Substitutions in a minibinder against a Nocardioides TLP18.3, Psb32 and MOLO-1 protein

The target was the TLP18.3, Psb32 and MOLO-1 founding protein of phosphatase, from Nocardioides.

Target sequence: MGSERARSADLDVTPEAAFQAALGVAQHEKKYEIRAVHNEGQALIIRQKTKALSWPKVIMLRVHQNGSGSSVNVFVQNIPGGPTALLDGVFNGKIAEKYLTGIQGTLDGTVTAPATAVTSHYVRDDGSESPWDDPDELPEF

Starting binder sequence: QTAEEIVEEFGLSPEERELFRKYAKNPRLKMQISWILAEADQLSREELSELVRRALRRRERRQQ

Predicted complex (target, then binder):
Amino acid sequence: MGSERARSADLDVTPEAAFQAALGVAQHEKKYEIRAVHNEGQALIIRQKTKALSWPKVIMLRVHQNGSGSSVNVFVQNIPGGPTALLDGVFNGKIAEKYLTGIQGTLDGTVTAPATAVTSHYVRDDGSESPWDDPDELPEF
Amino acid sequence: QTAEEIVEEFGLSPEERELFRKYAKNPRLKMQISWILAEADQLSREELSELVRRALRRRERRQQ
């Protein structure tokens, strides 16, 4: 079993509302660096710094229709090629759980994190923006 | 269940299996496969297989 962890939640709001909550969480926490947004695909890729630049995590999130509501999948792993630690699985699971809690708090009004609209894009390592055209194909930053 | 075991279920051609074997430990391919598999409940078997094939050909293209 690797250190990657996934968590999900079924929500009684539309996929669009859930995605806006997820976007709002990312926009209102300094530790979250938004690397990619795909509005139509309801996909979000976030880099989270944990202590030093050498331990960043990737948070990969998607929202889907689930009956009359929605489901949110949050997948967390280490940056590819980066350093690893023995307890990364525990840390990555807690990161995913915390993100879902933030979404739920935004939706129930206990957290104030309104989303600001952005176009679908990704941000390269040099800081430039590019279109993210296919949400099933991860950008190469 | 490992990513290799899961990909084995996708009905890849012998050429595609060779590409997978060649790049199986490539960190970018592994991340892309994880992204695809996170969508397994939302996609048909054929859709998942096509995404895996695209990922393999993308890795081959970028190594040349």
């Amino acid at each position: 079993m690797g250190s990657e962890r996934a968590r999900s939640a079924d929500l009684d709001v539309t996929p669009e509302a859930a995605f806006q909550a997820a976007l709002g969480v990312a926009q209102h926490e300094k530790k979250y660096e938004i690397r990619a947004v795909h509005n139509e695909g309801q996909a979000l890729i976030i880099r989270q710094k944990t202590k030093a630049l050498s331990w960043p995590k990737v948070i990969m999130l998607r929202v889907h229709q689930n009956g009359s509501g929605s489901s949110v999948n949050v997948f967390v792993q280490n940056i590819p090629g980066g350093p690893t630690a023995l307890l990364d699985g525990v840390f990555n699971g807690k990161i995913a759980e915390k993100y879902l809690t933030g979404i739920q708090g935004t939706l129930d009004g206990t957290v104030t994190a309104p989303a600001t609209a952005v176009t679908s894009h990704y941000v390269r390592d040099d800081g430039s923006e590019s279109p993210w055209d296919d949400p099933d194909e991860l950008p190469e930053f | 269940q490992t990513a290799e075991e899961i990909v084995e279920e996708f009905g890849l051609s012998p050429e595609e299996r060779e590409l997978f074997r060649k790049y199986a430990k490539n960190p970018r391919l592994k991340m892309q496969i994880s992204w695809i598999l996170a969508e397994a409940d939302q996609l048909s078997r054929e859709e998942l297989s096509e995404l895996v094939r695209r990922a393999l050909r993308r890795r081959e293209r970028r190594q040349q």

All structures and binding effects described here were computed from modelled interfaces, and none was measured.

1. The starting binder served as the first reference. Gln32Asn shortened a side chain in its helix 3 that hydrogen-bonded to the backbone of target Asp136 and Leu138 and rested against Leu138. Bearing this substitution, the binder was predicted to bind far less strongly. No reliable binding arrangement emerged; in this setting, the shorter amide may have reached the target backbone less easily.

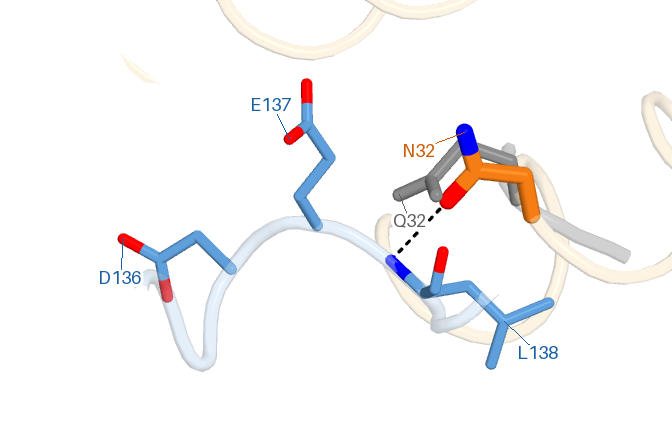
Gln32Asn beside target Asp136, Glu137 and Leu138, with the old side chain gray, the new one orange and target residues blue. Dashes in these pictures mark polar contacts in a single prediction; only those that persist from model to model count as bonds in the text.

2. Trp35Tyr/Glu39Gln altered two helix 3 residues. Trp35 had contacted target Ala43, Met60, Leu61, Arg62, Asp136 and Leu138 and hydrogen-bonded to the Pro135 backbone, while Glu39 had touched target Arg62 and hydrogen-bonded to His64. Scoring placed the pair above the reference in predicted binding, and it became the new reference. Tyr35 kept all but the Ala43 and Leu61 contacts, Gln39 kept the His64 bond, and both hydrogen-bonded to target Arg62. Binder Ala38 also met target Phe75, and binder Gln42 bonded to target Asn73. The added polar contacts may have helped, but neither substitution could be credited alone.

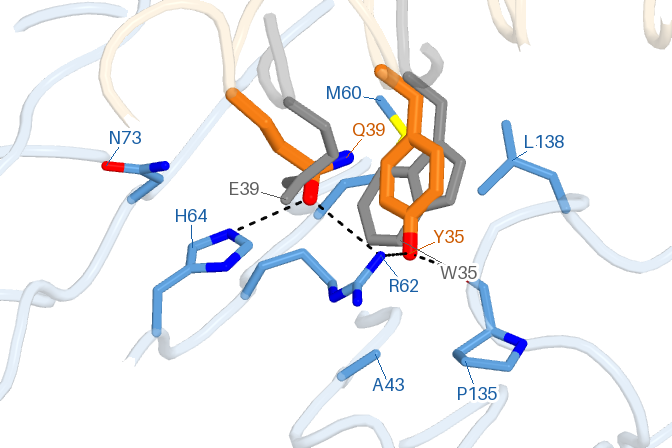
Trp35Tyr/Glu39Gln among target residues including Met60, Arg62, His64 and Pro135.

3. Met31Leu/Arg58His spanned helices 3 and 4. Met31 had lain against target Val58, Met60, Gln77, Pro80 and Leu138, and Arg58 had formed a salt bridge with target Glu137 and a hydrogen bond to the Leu138 backbone. The model suggested that the pair greatly hindered recognition. Leu31 missed Val58 and Pro80, and His58 only grazed target Glu140. Lost packing, lost charge pairing or both could have been responsible.

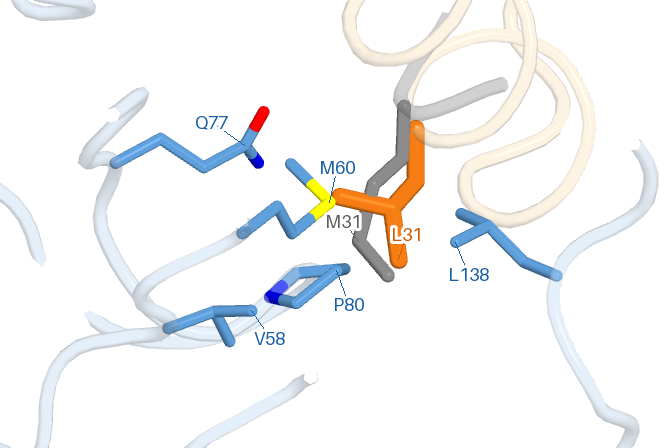
Met31Leu with target Val58, Met60, Gln77, Pro80 and Leu138.

4. Arg28Ser replaced a helix 3 arginine that lay against target Glu140 in a salt bridge. With serine there, the binder was predicted to bind with about the same strength, and the reference was kept. Ser28 hydrogen-bonded to Glu140, while binder Gln42 lost its bond to target Asn73. The salt bridge was perhaps dispensable because binder Arg59 and Arg62 also paired with Glu140.

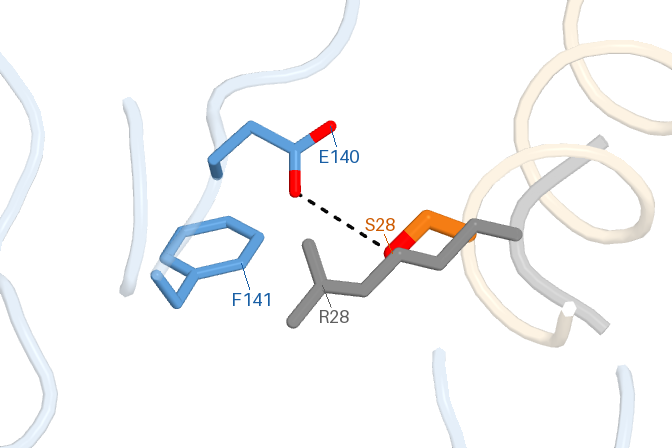
Arg28Ser beside target Glu140 and Phe141.

5. Gln39Ser shortened the helix 3 residue that hydrogen-bonded to target Arg62 and His64. In computed binding, this design fell below the reference. Ser39 held only the His64 bond, and binder Gln42 lost its bond to target Asn73. Serine was probably too short to link both partners, and new contacts from binder Tyr35 to target Ile45 and binder Arg54 to target Glu137 apparently did not compensate.

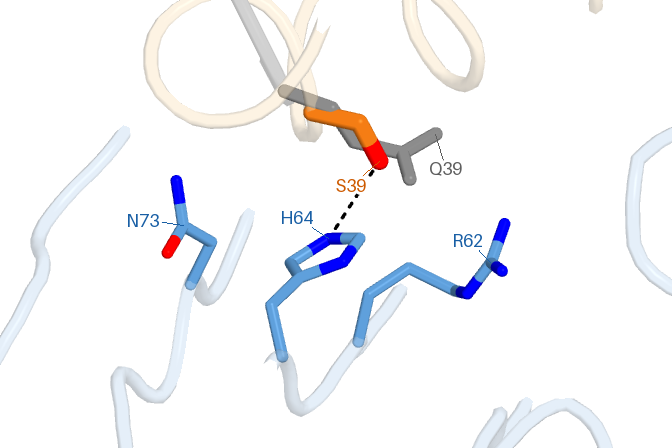
Gln39Ser with target Arg62, His64 and Asn73.

6. Gln32Arg put a longer, charged side chain where glutamine bonded to the backbone of target Asp136 and Leu138. Modelling indicated that it severely hindered recognition. The binder could not be placed reliably, so there were no contacts to interpret. Arginine, whose side chain donates hydrogen bonds but does not accept them, may have matched that backbone less well than an amide.

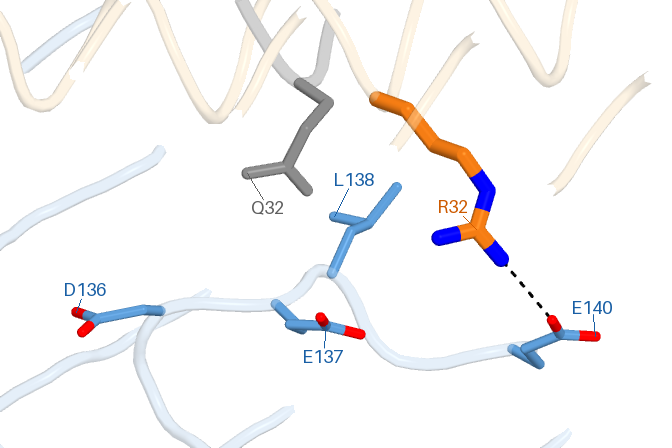
Gln32Arg near target Asp136, Glu137, Leu138 and Glu140.

7. Tyr35Lys exchanged the ring that contacted target Met60, Arg62, Asp136 and Leu138 and hydrogen-bonded to Arg62 and the Pro135 backbone. Carrying lysine, the binder was expected to bind much less strongly. No dependable complex was obtained. A flexible, charged chain plausibly made a poor substitute for a ring between nonpolar side chains and near a target arginine.

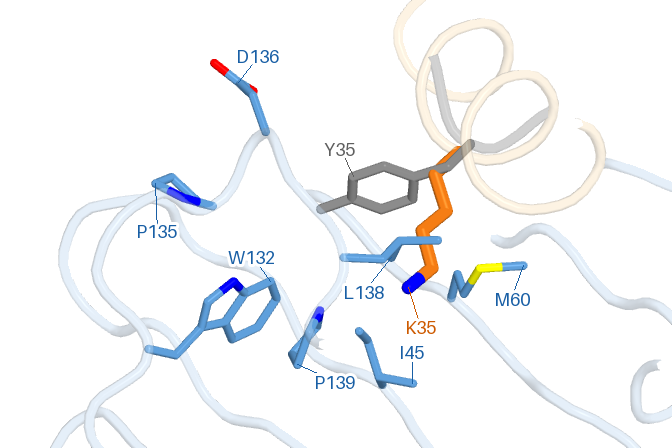
Tyr35Lys laid onto the earlier design's pose, with target residues including Met60, Pro135 and Leu138.

8. Met31Gln/Arg45Lys changed the methionine lying among target Val58, Met60, Gln77, Pro80 and Leu138, along with a helix 4 arginine that had no lasting target contact. Scoring put the pair below the reference in predicted binding. Gln31 retained only Met60 and Leu138, and Lys45 likewise found no steady partner. A polar amide on a largely nonpolar patch was the likelier cause, although it was not tested separately.

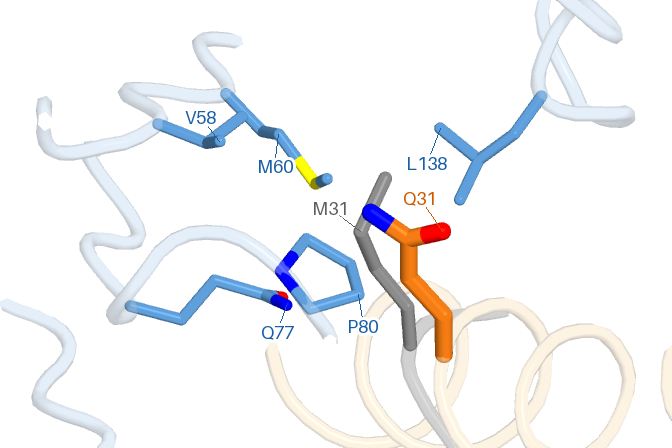
Met31Gln with target Val58, Met60, Gln77, Pro80 and Leu138.

9. Leu43Ile altered a residue in the loop between helices 3 and 4 that made no consistent target contact. The model suggested little effect on recognition, and the reference stood. Ile43 brushed target His64, binder Glu47 came near the like-charged target Asp136, and binder Gln42 lost its bond to target Asn73. This peripheral position seemed to tolerate either isomer.

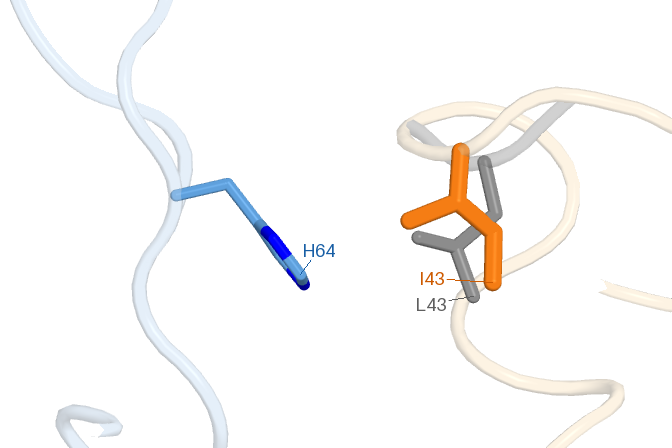
Leu43Ile beside target His64.

10. Ser34Gly removed a helix 3 side chain that rested on target Phe75. Bearing glycine, the binder was predicted to bind more strongly, and this design became the reference. Gly34 scarcely reached Phe75, binder Arg58 gained contact with target Glu140, binder Tyr35 lost its contacts with target Arg62, and binder Gln42 lost its bond to target Asn73. These changes did not readily explain the gain, though glycine may have eased crowding against the Phe75 ring.

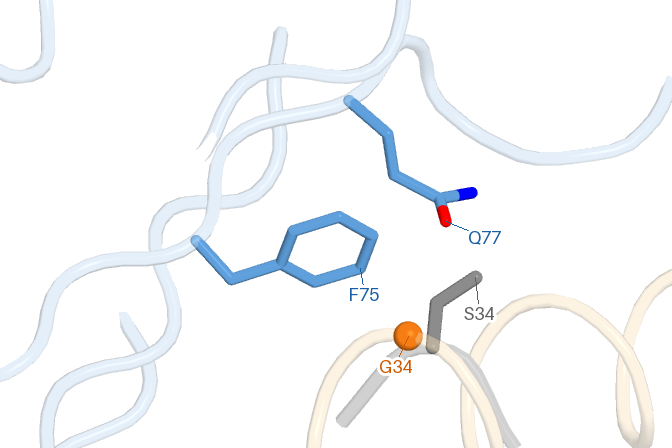
Ser34Gly with target Phe75 and Gln77.

11. Gln42Ser shortened a residue at the end of helix 3, which by then touched target His64 and Ser71 and hydrogen-bonded to Ser71. In computed binding, the design rose above the reference and replaced it. Ser42 stayed against His64 and bonded to both Ser71 and Asn73 of the target, while binder Gln39 met Asn73 and binder Leu43 met His64. The small hydroxyl side chain probably let this end of the helix sit more snugly on the target's strands.

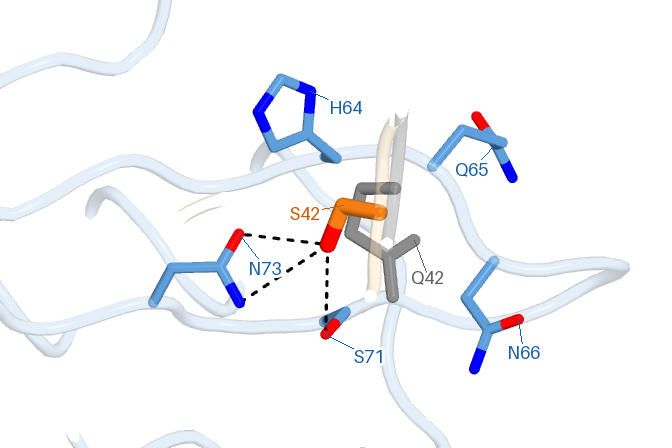
Gln42Ser among target residues including His64, Ser71 and Asn73.

12. Tyr35Trp restored the starting residue where tyrosine now contacted target Met60, Asp136 and Leu138 and bonded to the Pro135 backbone. According to the model, it greatly hindered recognition. Trp35 added contacts with target Ala43, Leu61 and Arg62 but lacked those with Asp136 and Pro135, and binder Arg58 lost its bond to the target Leu138 backbone. Tryptophan had bonded to Pro135 in the starting binder, so its bulk may have fitted the revised interface less well.

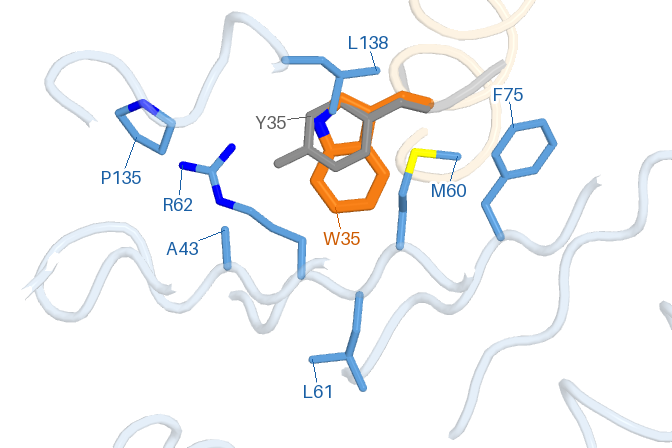
Tyr35Trp among target residues including Ala43, Met60, Arg62 and Pro135.

13. Leu51Lys placed a positive charge on helix 4, where leucine lay against target Asp136. With this substitution, the binder was predicted to bind less strongly. Lys51 formed a salt bridge with Asp136, and binder Arg58 formed one with target Asp134. However, Arg58 lost its bond to the target Leu138 backbone, and binder Arg28 its bridge to target Glu140. The new pairing seemingly disturbed the existing polar network more than it added to it.

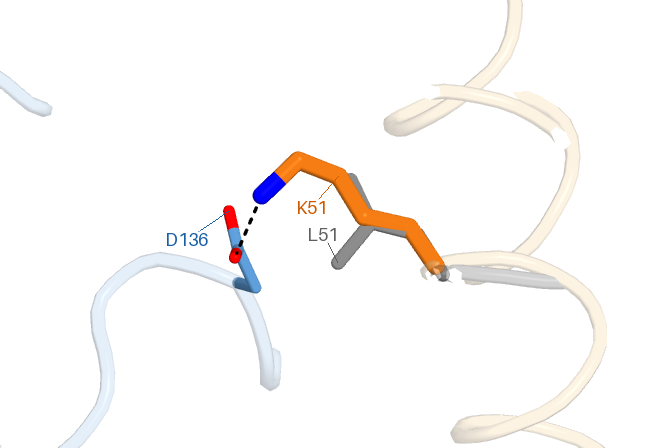
Leu51Lys beside target Asp136.

14. Met31Asn introduced a short amide where methionine contacted target Met60, Gln77, Pro80 and Leu138. Scoring left it far below the reference in predicted binding. Asn31 hydrogen-bonded to Gln77 but made none of the former packing contacts. Neither that bond nor a new one from binder Asp41 to target Ser8 appeared to repay the loss of nonpolar contact.

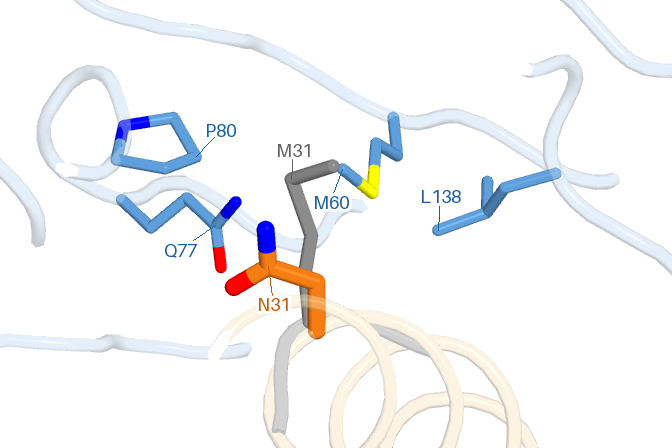
Met31Asn with target Met60, Gln77, Pro80 and Leu138.

15. Gln32Asn/Leu51Lys changed both the glutamine bonded to the backbone of target Asp136 and Leu138 and the leucine resting on Asp136. The model suggested that the pair hindered recognition. Here Asn32 kept both backbone bonds. Lys51 paired with Asp136 but approached the positive target Arg62, and binder Arg58 again lost its backbone bond. Since Leu51Lys alone was also unfavorable, the cost of asparagine was unclear and may have depended on its surroundings.

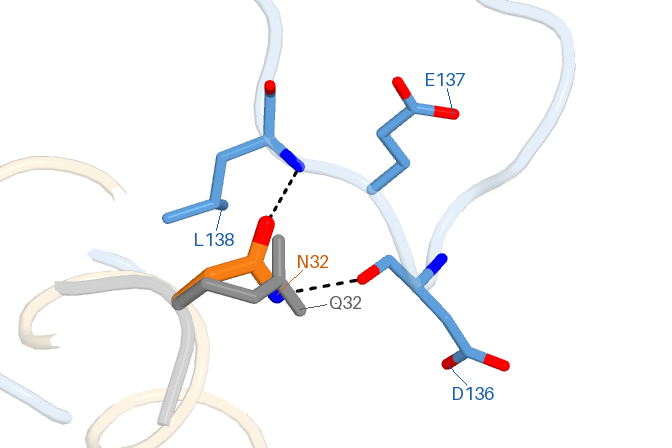
Gln32Asn with target Asp136, Glu137 and Leu138.

16. Ser44Pro/Leu51Lys replaced a loop serine with no lasting target contact, together with the leucine against target Asp136. Bearing both substitutions, the binder was expected to bind less strongly. Pro44 did not engage the target, and Lys51 again paired with Asp136, while binder Arg28 lost target Glu140 and binder Arg58 its backbone bond. The resemblance to design 13 pointed to lysine as the likely cause.

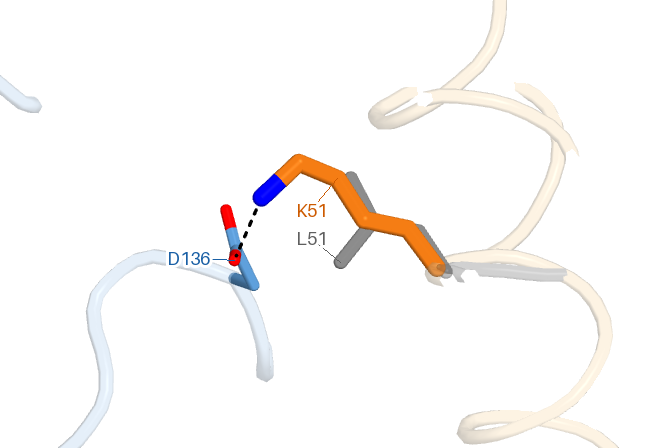
Leu51Lys next to target Asp136.

17. Gln32Arg/Leu51Met altered the glutamine that bonded to the target backbone at Asp136 and Leu138 and the leucine that touched Asp136. Computed binding fell far below that of the reference. Arg32 traded the backbone bonds for a salt bridge with target Glu137, Met51 hardly reached Asp136, and the binder shifted on the target, with Met31 leaving target Gln77. Design 6 made arginine the main suspect, although methionine may have contributed.

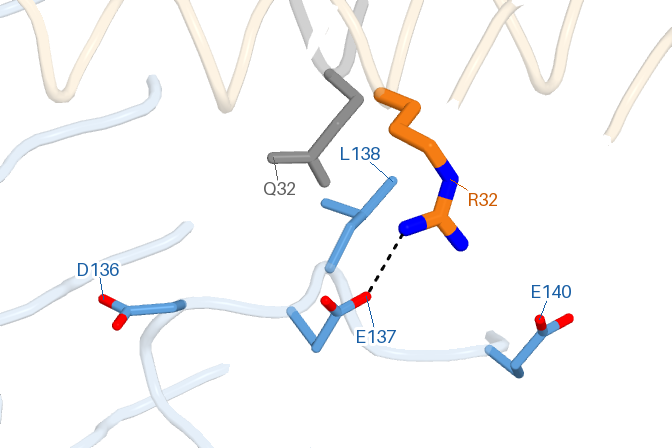
Gln32Arg with target Asp136, Glu137, Leu138 and Glu140.

18. Tyr35Met put a flexible nonpolar chain in place of the tyrosine that contacted target Met60, Asp136 and Leu138 and bonded to the Pro135 backbone. Modelling indicated poorer recognition. Met35 kept the packing partners and added target Ile45, Trp132 and Glu137, but made no Pro135 bond. Binder Met31 also lost target Gln77, and binder Ala38 lost target Phe75. Nonpolar contact apparently replaced only part of what the rigid ring and its hydroxyl supplied.

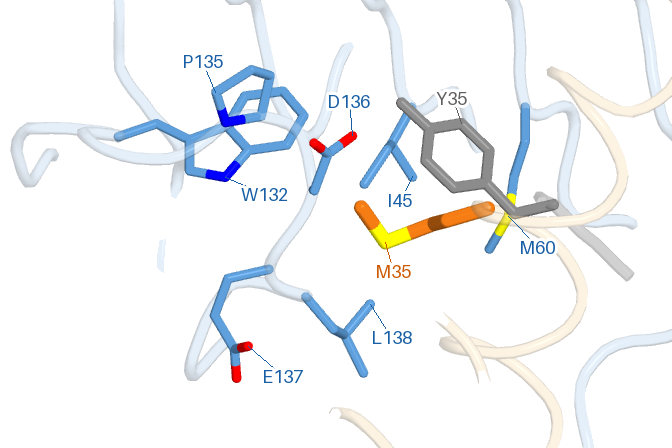
Tyr35Met among target residues including Ile45, Met60, Trp132 and Leu138.

19. Met31Tyr/Gln39Glu changed the methionine against target Met60, Gln77, Pro80 and Leu138, and the glutamine that touched target Arg62 and Asn73 and bonded to His64. With this pair, the binder was predicted to bind far less strongly. No trustworthy arrangement was found. Because the starting binder had accommodated Glu39, the bulky ring at position 31 was the more probable cause, though it was not isolated.

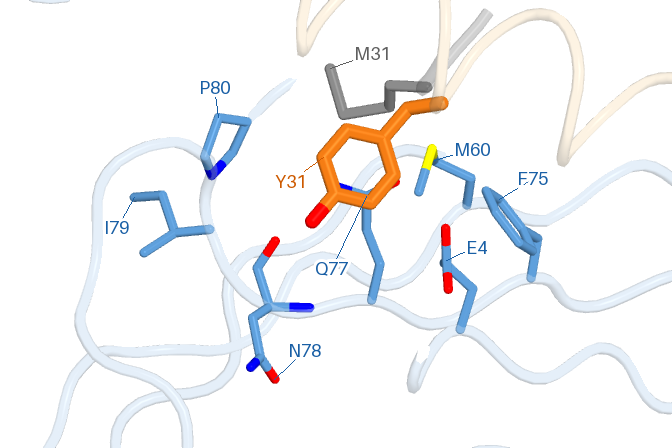
Met31Tyr laid onto the earlier design's pose, with target residues including Met60, Phe75, Gln77 and Pro80.

The best binder overall was design 11, which carried Ser34Gly/Trp35Tyr/Glu39Gln/Gln42Ser. Its interface was modelled with confidence, and its predicted binding was far better than that of the starting binder.

Final binder sequence: QTAEEIVEEFGLSPEERELFRKYAKNPRLKMQIGYILAQADSLSREELSELVRRALRRRERRQQ

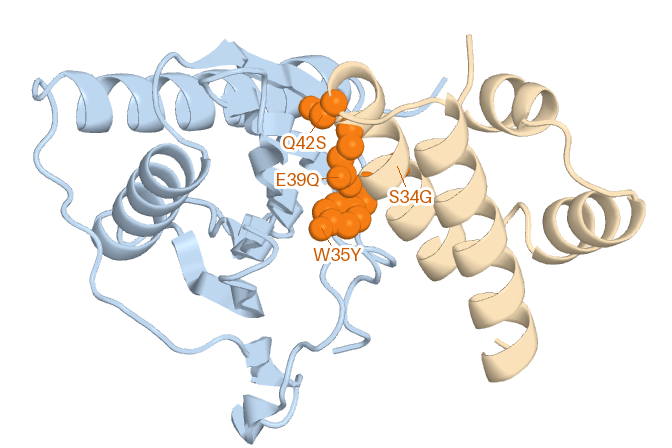
The whole final complex, with the target pale blue, the binder pale orange and the side chains that differ from the start as orange spheres.

The predictions favored an interface carried by binder positions 31, 32 and 35 of helix 3. Position 31 did best with the long, unbranched, nonpolar methionine against target Met60, Pro80 and Leu138. Position 32 favored a glutamine amide bonded to the backbone of target Asp136 and Leu138, and position 35 a tyrosine that combined packing with a bond to the target Pro135 backbone. Facing the target's strands, the preferred binder had small Gly34 and Ala38 near target Phe75, Gln39 spanning target Arg62 and His64, and Ser42 bonded to target Ser71 and Asn73. On helix 4, Leu51 and arginines 54, 58, 59 and 62 complemented the acidic target loop from Asp134 to Glu140, while binder positions 28 and 43 tolerated the substitutions tried.

The predictions argued against polar amides at position 31, and probably leucine and tyrosine as well. They also disfavored arginine at 32 (and asparagine, at least in the starting binder), lysine, methionine or tryptophan at 35, serine at 39 and lysine at 51. A new salt bridge to the acidic loop brought no predicted benefit when existing hydrogen bonds to its backbone were lost.